Successive variants of a nanobody against a peptide synthase

The target is a peptide synthase from Pseudomonadota, possibly a single domain of it: MKDKIKKIYSEELNYPALSEQDDFYDVGGHSLIMTKIRKRFISELNLNVPIDSLFRYLTVESLYNHIK
The starting binder is a nanobody, numbered like the target sequentially along the chain shown: QVQLQQSGGGLVQAGGSLRLSCAASGRTFSRYDLGWFRQAPGKEREFVGGIILRDDYTTYADSVRGRFTISRDDAKATVYLQMNSLKPEDTAVYYCATRLPGKTMDTPEGYGIWGQGTQVTVSS

Backbone model:
């Protein structure tokens, strides 16, 4: 699941070299991208993560550790 | 380097309100994320709320949600914590701090620069 989450982040950020420790805002993130990521979590992964969690856990690693 | 100067604390009766200020010095105020934490005597610092200044996104601990509001004044490079419906259990030293890149918003270890602290005392 972590790899699928990272793939969604890297695609929406247009940043193929994304690491799971990269800060979302440092690599060009903003709230519109976060909304798109959450939509794909629901549609592709069946993950209904609250949007607040995505804003609190700003790396793939930290978000995964929160929801696993 | 940013420095944080806090103000606005004091003594208030239960049910009252206070507004805390956290003024930042620095060129790129709006590029920071700020968190508010509080520490009661003999307890660990706990997350109160935070703001992602770049997106104007605010989040709050459940214990204060609906009572506390974070806002900003970019002209003064200042973040505010408006505290309403205060309870005796809100009594603590309140700190503002800047989030380190790649760290979570709700843990003190994720923050690098801290304000000096402001005492808030809520009497019953």
């Amino acid at each position: 699941m972590k790899d699928k989450i990272k793939k969604i982040y890297s695609e929406e950020l247009n940043y193929p070299a994304l690491s799971e420790q990269d800060d979302f805002y440092d690599v060009g993130g903003h709230s519109l991208i976060m909304t798109k990521i959450r939509k794909r979590f629901i549609s592709e992964l069946n993950l209904n993560v609250p949007i607040d969690s995505l804003f609190r856990y700003l790396t793939v690693e930290s978000l995964y550790n929160h929801i696993k | 380097q940013v420095q944080l100067q806090q103000s606005g604390g004091g003594l208030v009766q239960a049910g009252g309100s206070l507004r805390l200020s956290c003024a930042a010095s620095g060129r790129t105020f709006s590029r920071y994320d700020l968190g508010w934490f509080r520490q009661a005597p003999g307890k660990e610092r706990e997350f109160v709320g935070g703001i992602i200044l770049r997106d104007d996104y605010t989040t709050y601990a459940d214990s204060v949600r609906g009572r506390f509001t974070i806002s900003r004044d970019d002209a003064k490079a200042t973040v505010y914590l408006q505290m309403n419906s205060l309870k005796p259990e809100d009594t603590a030293v309140y700190y503002c701090a800047t989030r380190l890149p790649g760290k979570t918003m709700d843990t003190p270890e994720g923050y690098g620069i801290w304000g000096q602290g402001t005492q808030v005392t809520v009497s019953s």
Every structure and every binding outcome described here comes out of a model, and none has been measured.

The first variant carries the swap P101N in CDR3 of the binder. Predicted affinity is essentially unchanged, and the parent stays as it was. P101 only grazes the target's D23 and D26, whereas N101 forms a hydrogen bond to D26. The polar side chain suits an acidic neighbour, but the new bond may do little more than repay the cost of stripping water from both partners.

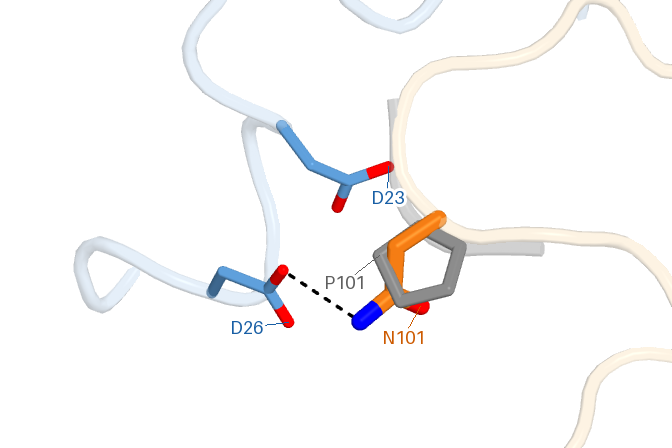
Close-up of P101N beside target residues D23 and D26, with the old side chain in gray, the new one in orange and the target's residues in blue. Only one of the repeated predictions is pictured each time, with dashes for its possible hydrogen bonds; the text follows the consensus of the predictions, so the two can differ.

The next variant pairs T59R in CDR2 with T104M in CDR3. Predicted binding is weaker than the parent's, so neither swap is kept. In the parent, T59 hydrogen-bonds to the target's D52 and R56, while T104 packs against the target's Y57. The variant's own contacts cannot be modelled reliably. Arginine at 59 would bring a second positive charge towards R56, which may contribute, but the pair does not show which swap does the harm.

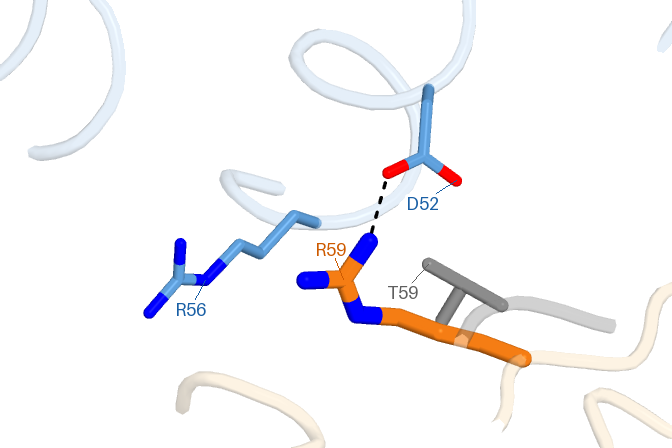
Close-up of T59R with target residues D52 and R56.

M105E replaces a CDR3 methionine with glutamate. Predicted affinity decreases sharply, and the parent is retained. M105 rests its side chain on the target's R56 and also bonds to that residue backbone to backbone. Glutamate's charge ought to attract R56, yet the model finds no dependable placement for it. The likely inference is that this spot depends more on methionine's greasy bulk than on charge.

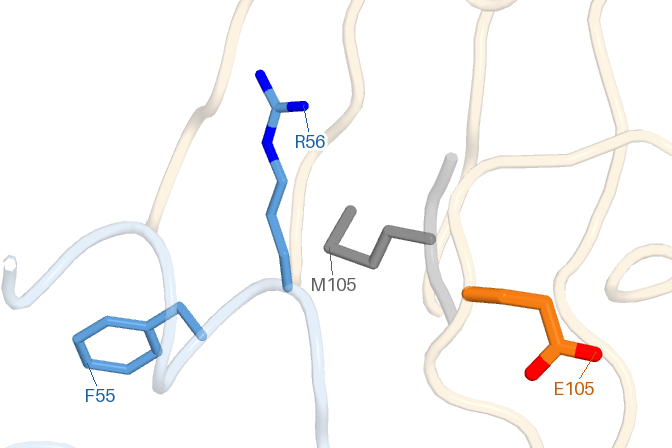
Close-up of M105E, laid onto the earlier design's pose, with target residues F55 and R56.

In CDR2, R54P swaps a long, charged side chain for a compact ring. Predicted binding is much weaker, and the swap is dropped. R54 lies against the target's Y25 in the parent; the position of P54 is too uncertain to interpret. Proline is probably too short to cover the tyrosine as arginine does.

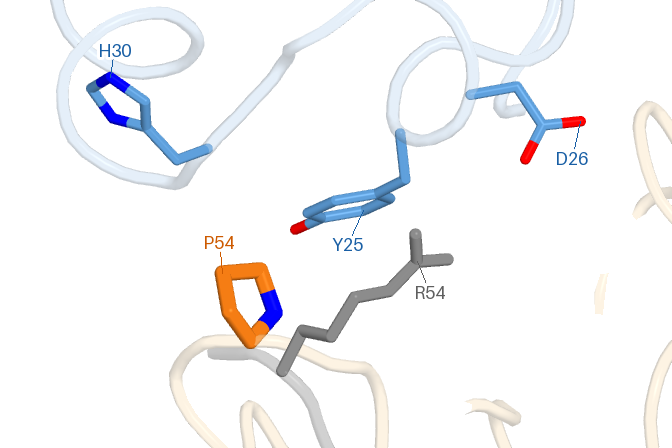
Close-up of R54P, laid onto the earlier design's pose, with target residues Y25, D26 and H30.

Y57R changes a CDR2 tyrosine of the binder to arginine. The result is a large drop in predicted affinity, and the parent keeps its tyrosine. That side chain hydrogen-bonds to the target's D52 and packs on both D52 and F55. Arginine could in principle pair with the acid, but it has no aromatic ring to set against F55, which may be why charge alone does not compensate. The variant's pose is not reliable enough to check this.

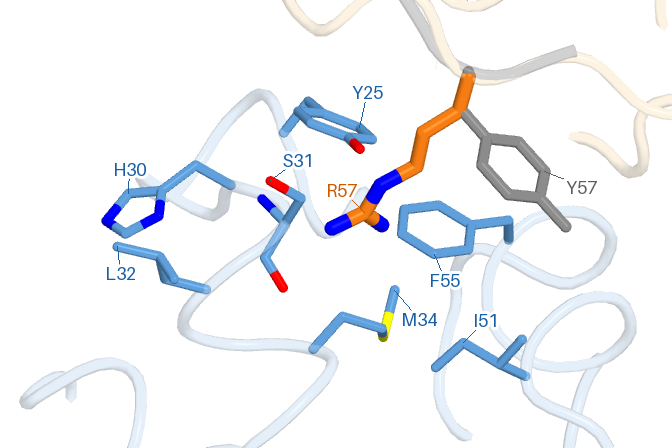
Close-up of Y57R, laid onto the earlier design's pose, with target residues Y25, H30, S31, L32, M34, I51 and F55.

R54H puts histidine at the CDR2 position already tried with proline. Predicted binding is weaker than the parent's, though the drop is smaller than with proline, and R54 remains. The contact at stake is again the packing on the target's Y25. Histidine offers a ring but is shorter than arginine and mostly uncharged, so it probably covers Y25 less well; its modelled position is uncertain.

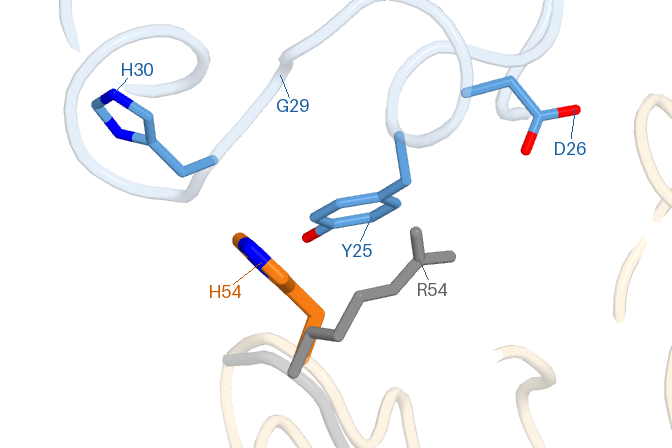
Close-up of R54H with target residues Y25, D26, G29 and H30.

Y57N and G102D are made together, one in CDR2 and one in CDR3. Predicted affinity falls far below the parent's, and both are discarded. Y57 supplies the bond to the target's D52 and the packing on D52 and F55, while G102 uses its backbone to hydrogen-bond to D23. An aspartate at 102 would set one negative charge beside another, and asparagine at 57 lacks an aromatic ring. Either could be costly, and the pair cannot divide the blame.

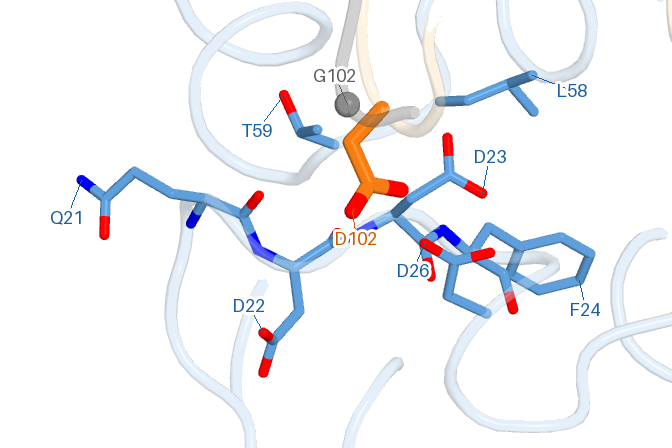
Close-up of G102D, laid onto the earlier design's pose, with target residues Q21, D22, D23, F24, D26, L58 and T59.

T104G/D106E alters two CDR3 positions. Predicted binding is weaker, so T104 and D106 stay in the parent. T104 packs on the target's Y57; D106 forms a salt bridge with R56 and a hydrogen bond to Y57. Glutamate keeps the negative charge but is longer, and glycine has no side chain to pack. The lost packing is a plausible cause, though the two effects are not separated and the new pose is unclear.

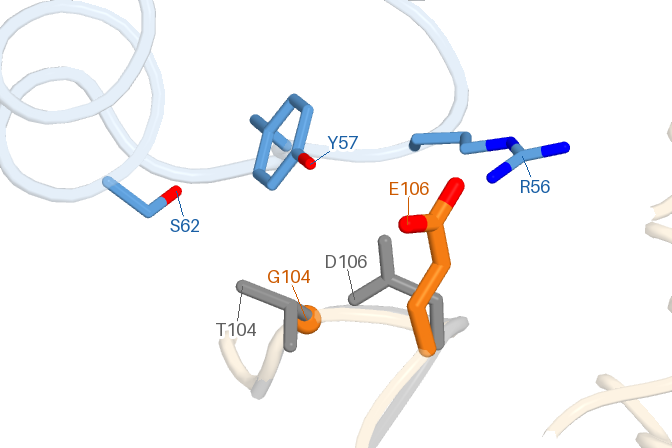
Close-up of T104G and D106E, laid onto the earlier design's pose, with target residues R56, Y57 and S62.

T104V/D106V places valine at the same two positions. Predicted binding is stronger, and both valines are carried forward into a new parent. V104 still packs on the target's Y57, now with a fully apolar side chain. V106 gives up the salt bridge to R56 and the hydrogen bond to Y57, and packs on R56 instead. The gain suggests that apolar cover can outweigh polar bonds here, but it belongs to the pair, not to either valine alone.

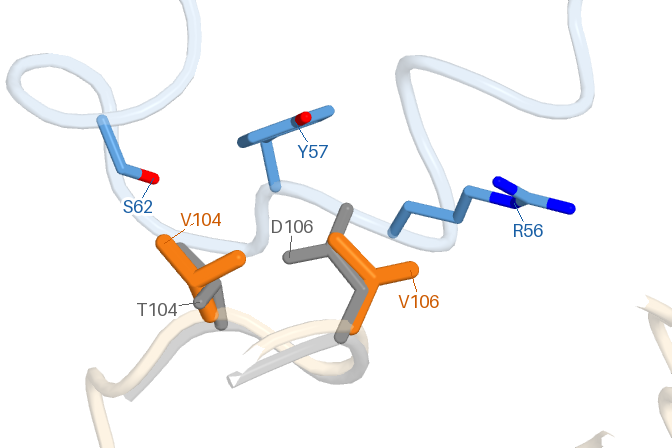
Close-up of T104V and D106V with target residues R56, Y57 and S62.

D33S, in CDR1, exchanges an acid for a small neutral side chain. Predicted affinity increases, and S33 joins the two valines in the parent. D33 makes only a glancing contact with the target's L58, and S33 has no lasting contact at all. The benefit therefore cannot come from a new bond; removing a charge that has no partner beside apolar L58 is one possible reason.

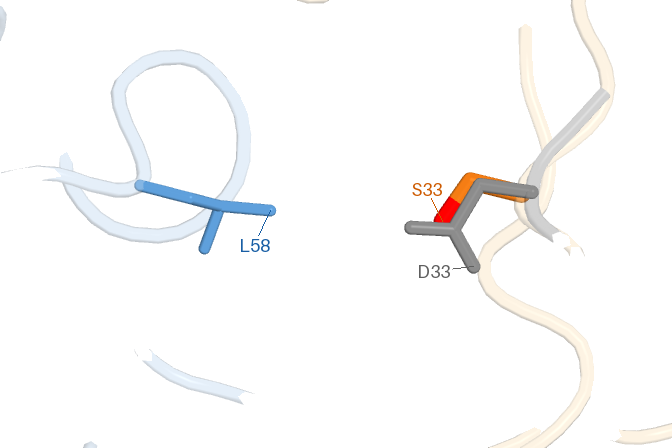
Close-up of D33S with target residue L58.

I52F/R54F brings two phenylalanines into CDR2. Predicted binding is much weaker, and the parent is unchanged. I52 packs on the target's Y25 and F55, and R54 now hydrogen-bonds to the backbone of Y25 as well as packing on its side chain. Phenylalanine cannot make that hydrogen bond, which may explain part of the loss. How much I52F adds is unknown, as neither ring is placed with confidence.

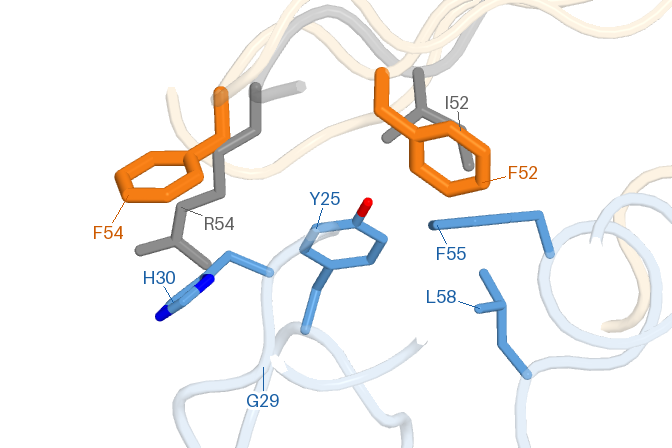
Close-up of I52F and R54F with target residues Y25, G29, H30, F55 and L58.

R99K exchanges one positively charged CDR3 residue for another. Predicted affinity decreases, and R99 is kept. The arginine holds a salt bridge with the target's D23; the lysine merely skims D23 and L58. Positive charge alone seems insufficient, perhaps because arginine's broader charged group engages the acid more readily.

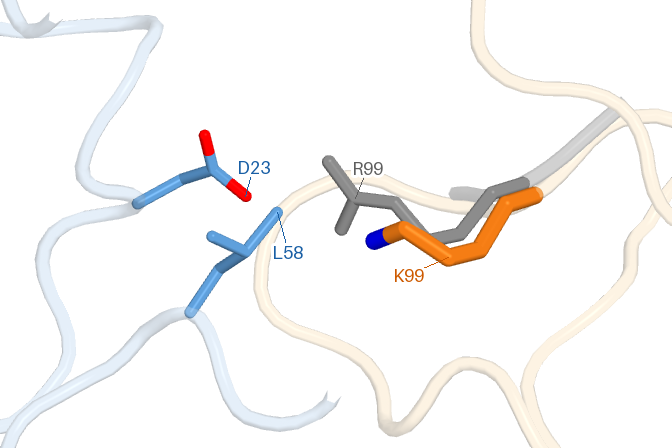
Close-up of R99K with target residues D23 and L58.

D55S/V104T joins a CDR2 swap to one that restores the starting threonine at 104. Predicted binding is far weaker, and the parent retains D55 and V104. D55 hydrogen-bonds to the target's Y25 and S31, including the backbone of S31, and packs on Y25, H30 and S31; V104 packs on Y57. Serine is shorter than aspartate and uncharged, so it may not sustain that network. The threonine's share is not isolated, and the variant's contacts are uncertain.

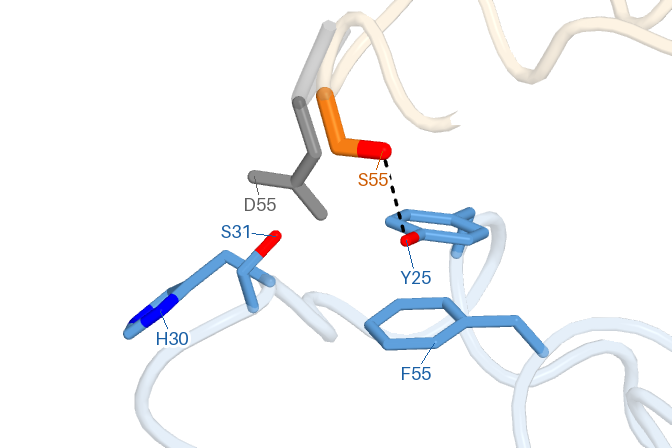
Close-up of D55S with target residues Y25, H30, S31 and F55.

D55Y/Y57H changes two neighbouring stretches of CDR2 contact. Predicted affinity drops steeply, and neither swap is adopted. The parent's D55 bonds to Y25 and S31, while its Y57 bonds to the target's D52 and packs on F55. Tyrosine at 55 is bulky and lacks the acid's charge, and histidine at 57 is smaller and more polar than tyrosine. Both changes look unfavourable, but no trustworthy pose shows which matters more.

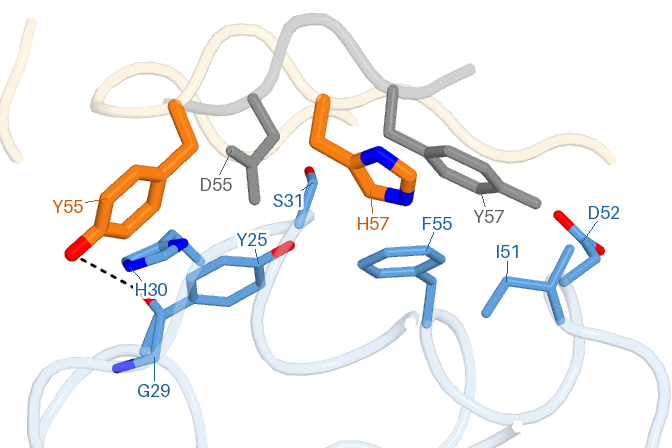
Close-up of D55Y and Y57H with target residues Y25, G29, H30, S31, I51, D52 and F55.

I52F/D55Y enlarges two CDR2 side chains at once. Predicted binding is again much weaker, and the parent stands. I52 sits against the target's Y25 and F55, and D55 holds its bonds to Y25 and S31. Losing the compact acid at 55 is a likely contributor, while the added bulk at 52 may also be hard to fit. The model does not place either new ring firmly.

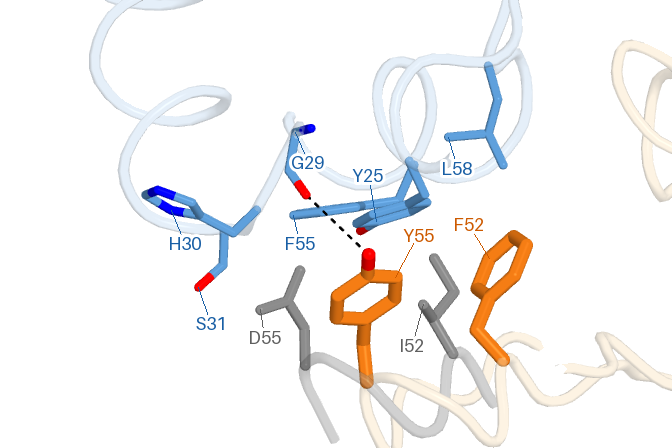
Close-up of D55Y and I52F with target residues Y25, G29, H30, S31, F55 and L58.

Y57D tests aspartate alone at the binder's position 57. Predicted affinity is far lower, and the tyrosine remains. Y57 hydrogen-bonds to the target's D52 and packs on F55. Aspartate has no ring for F55 and would bring like charge towards D52, a probable source of repulsion, although its final position is not resolved.

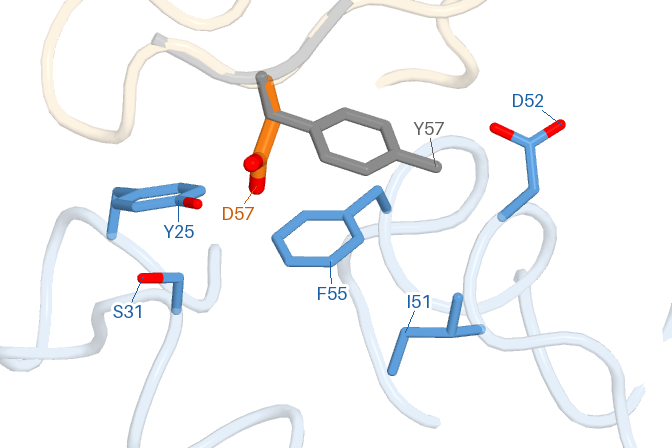
Close-up of Y57D, laid onto the earlier design's pose, with target residues Y25, S31, I51, D52 and F55.

K103G removes a lysine side chain from CDR3. Predicted binding is much stronger, and G103 is carried forward with S33, V104 and V106. Neither K103 nor G103 has a lasting contact with the target, and the neighbouring P101 even loses its packing on D23. The contacts do not explain this large gain.

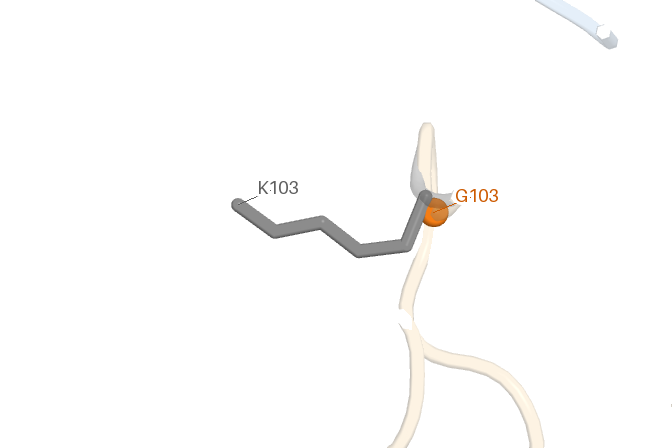
Close-up of K103G, with no target residue close enough to be drawn.

V104E exchanges the CDR3 valine for an acid. Predicted binding is much weaker, and V104 is kept. The valine packs on the target's Y57; the glutamate packs on Y57 and S62 as well. More contact does not mean a better design here, possibly because a charged group pays heavily to sit against an aromatic surface.

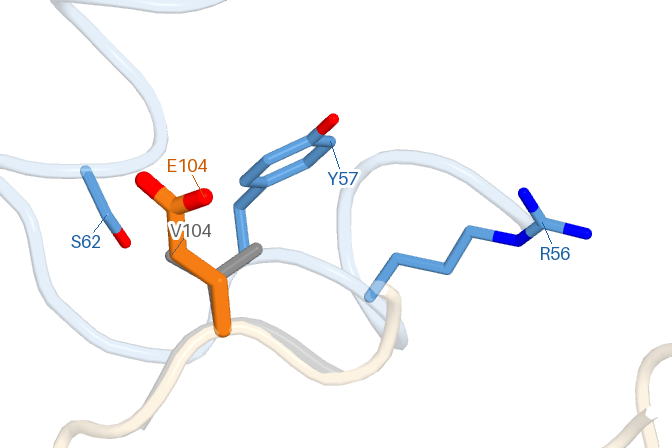
Close-up of V104E with target residues R56, Y57 and S62.

Y57D returns, now in the parent that carries G103. Predicted affinity again falls by a large margin, and Y57 stays. In this parent the tyrosine bonds to the target's D52 and packs on D52 and F55. The same inference holds: aspartate offers no aromatic packing and adds negative charge near an acid.

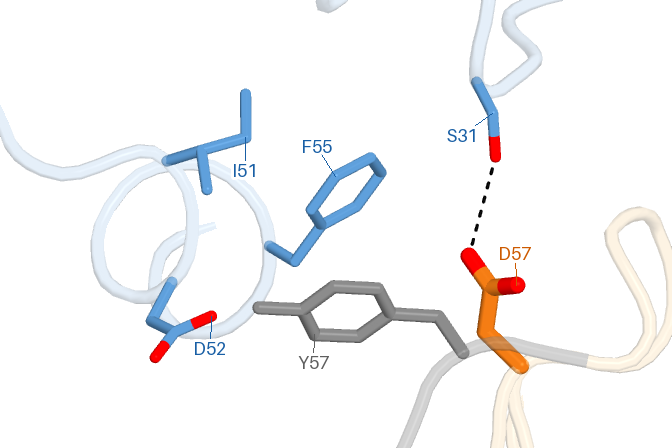
Close-up of Y57D with target residues S31, I51, D52 and F55.

The best design overall is therefore the parent carrying D33S/K103G/T104V/D106V, with much stronger predicted binding than the starting nanobody: QVQLQQSGGGLVQAGGSLRLSCAASGRTFSRYSLGWFRQAPGKEREFVGGIILRDDYTTYADSVRGRFTISRDDAKATVYLQMNSLKPEDTAVYYCATRLPGGVMVTPEGYGIWGQGTQVTVSS

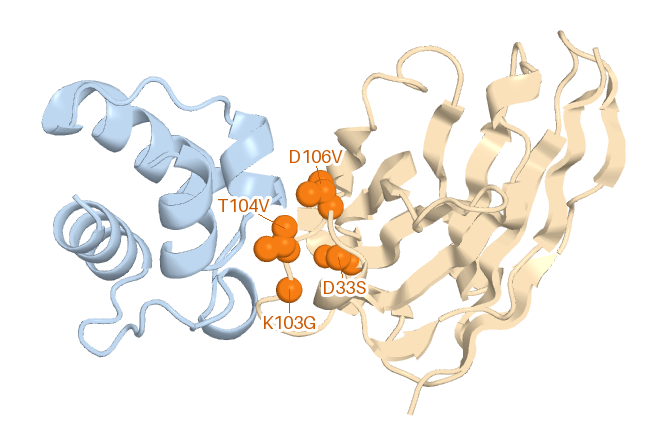
The whole final complex, with the target in pale blue, the binder in pale orange and the side chains that differ from the start as orange spheres.

The predictions favor a binder that meets this target with a precise CDR2 and a largely apolar patch in CDR3. In CDR2, position 57 calls for tyrosine, which joins an aromatic ring to a hydrogen bond with the target's D52; arginine and aspartate each fail there alone. Position 54 favors arginine against Y25, since proline and histidine both weaken predicted binding. Position 55 appears to need aspartate for Y25 and S31, and position 52 a compact apolar residue, though both were altered only alongside other swaps. T59, with its bonds to D52 and R56, is likewise best left alone, on similarly shared evidence.

In CDR3, arginine at 99 suits D23 better than lysine does, and methionine at 105 suits R56 better than glutamate. Valines at 104 and 106 help as a pair, and an acid at 104 is best avoided. Glycine at 102 is a cautious choice, because its backbone bonds to D23 and the aspartate tried there came with another harmful change. Away from firm contacts, serine at 33 and glycine at 103 are both favored, a reminder that a residue can matter to the prediction without touching the target.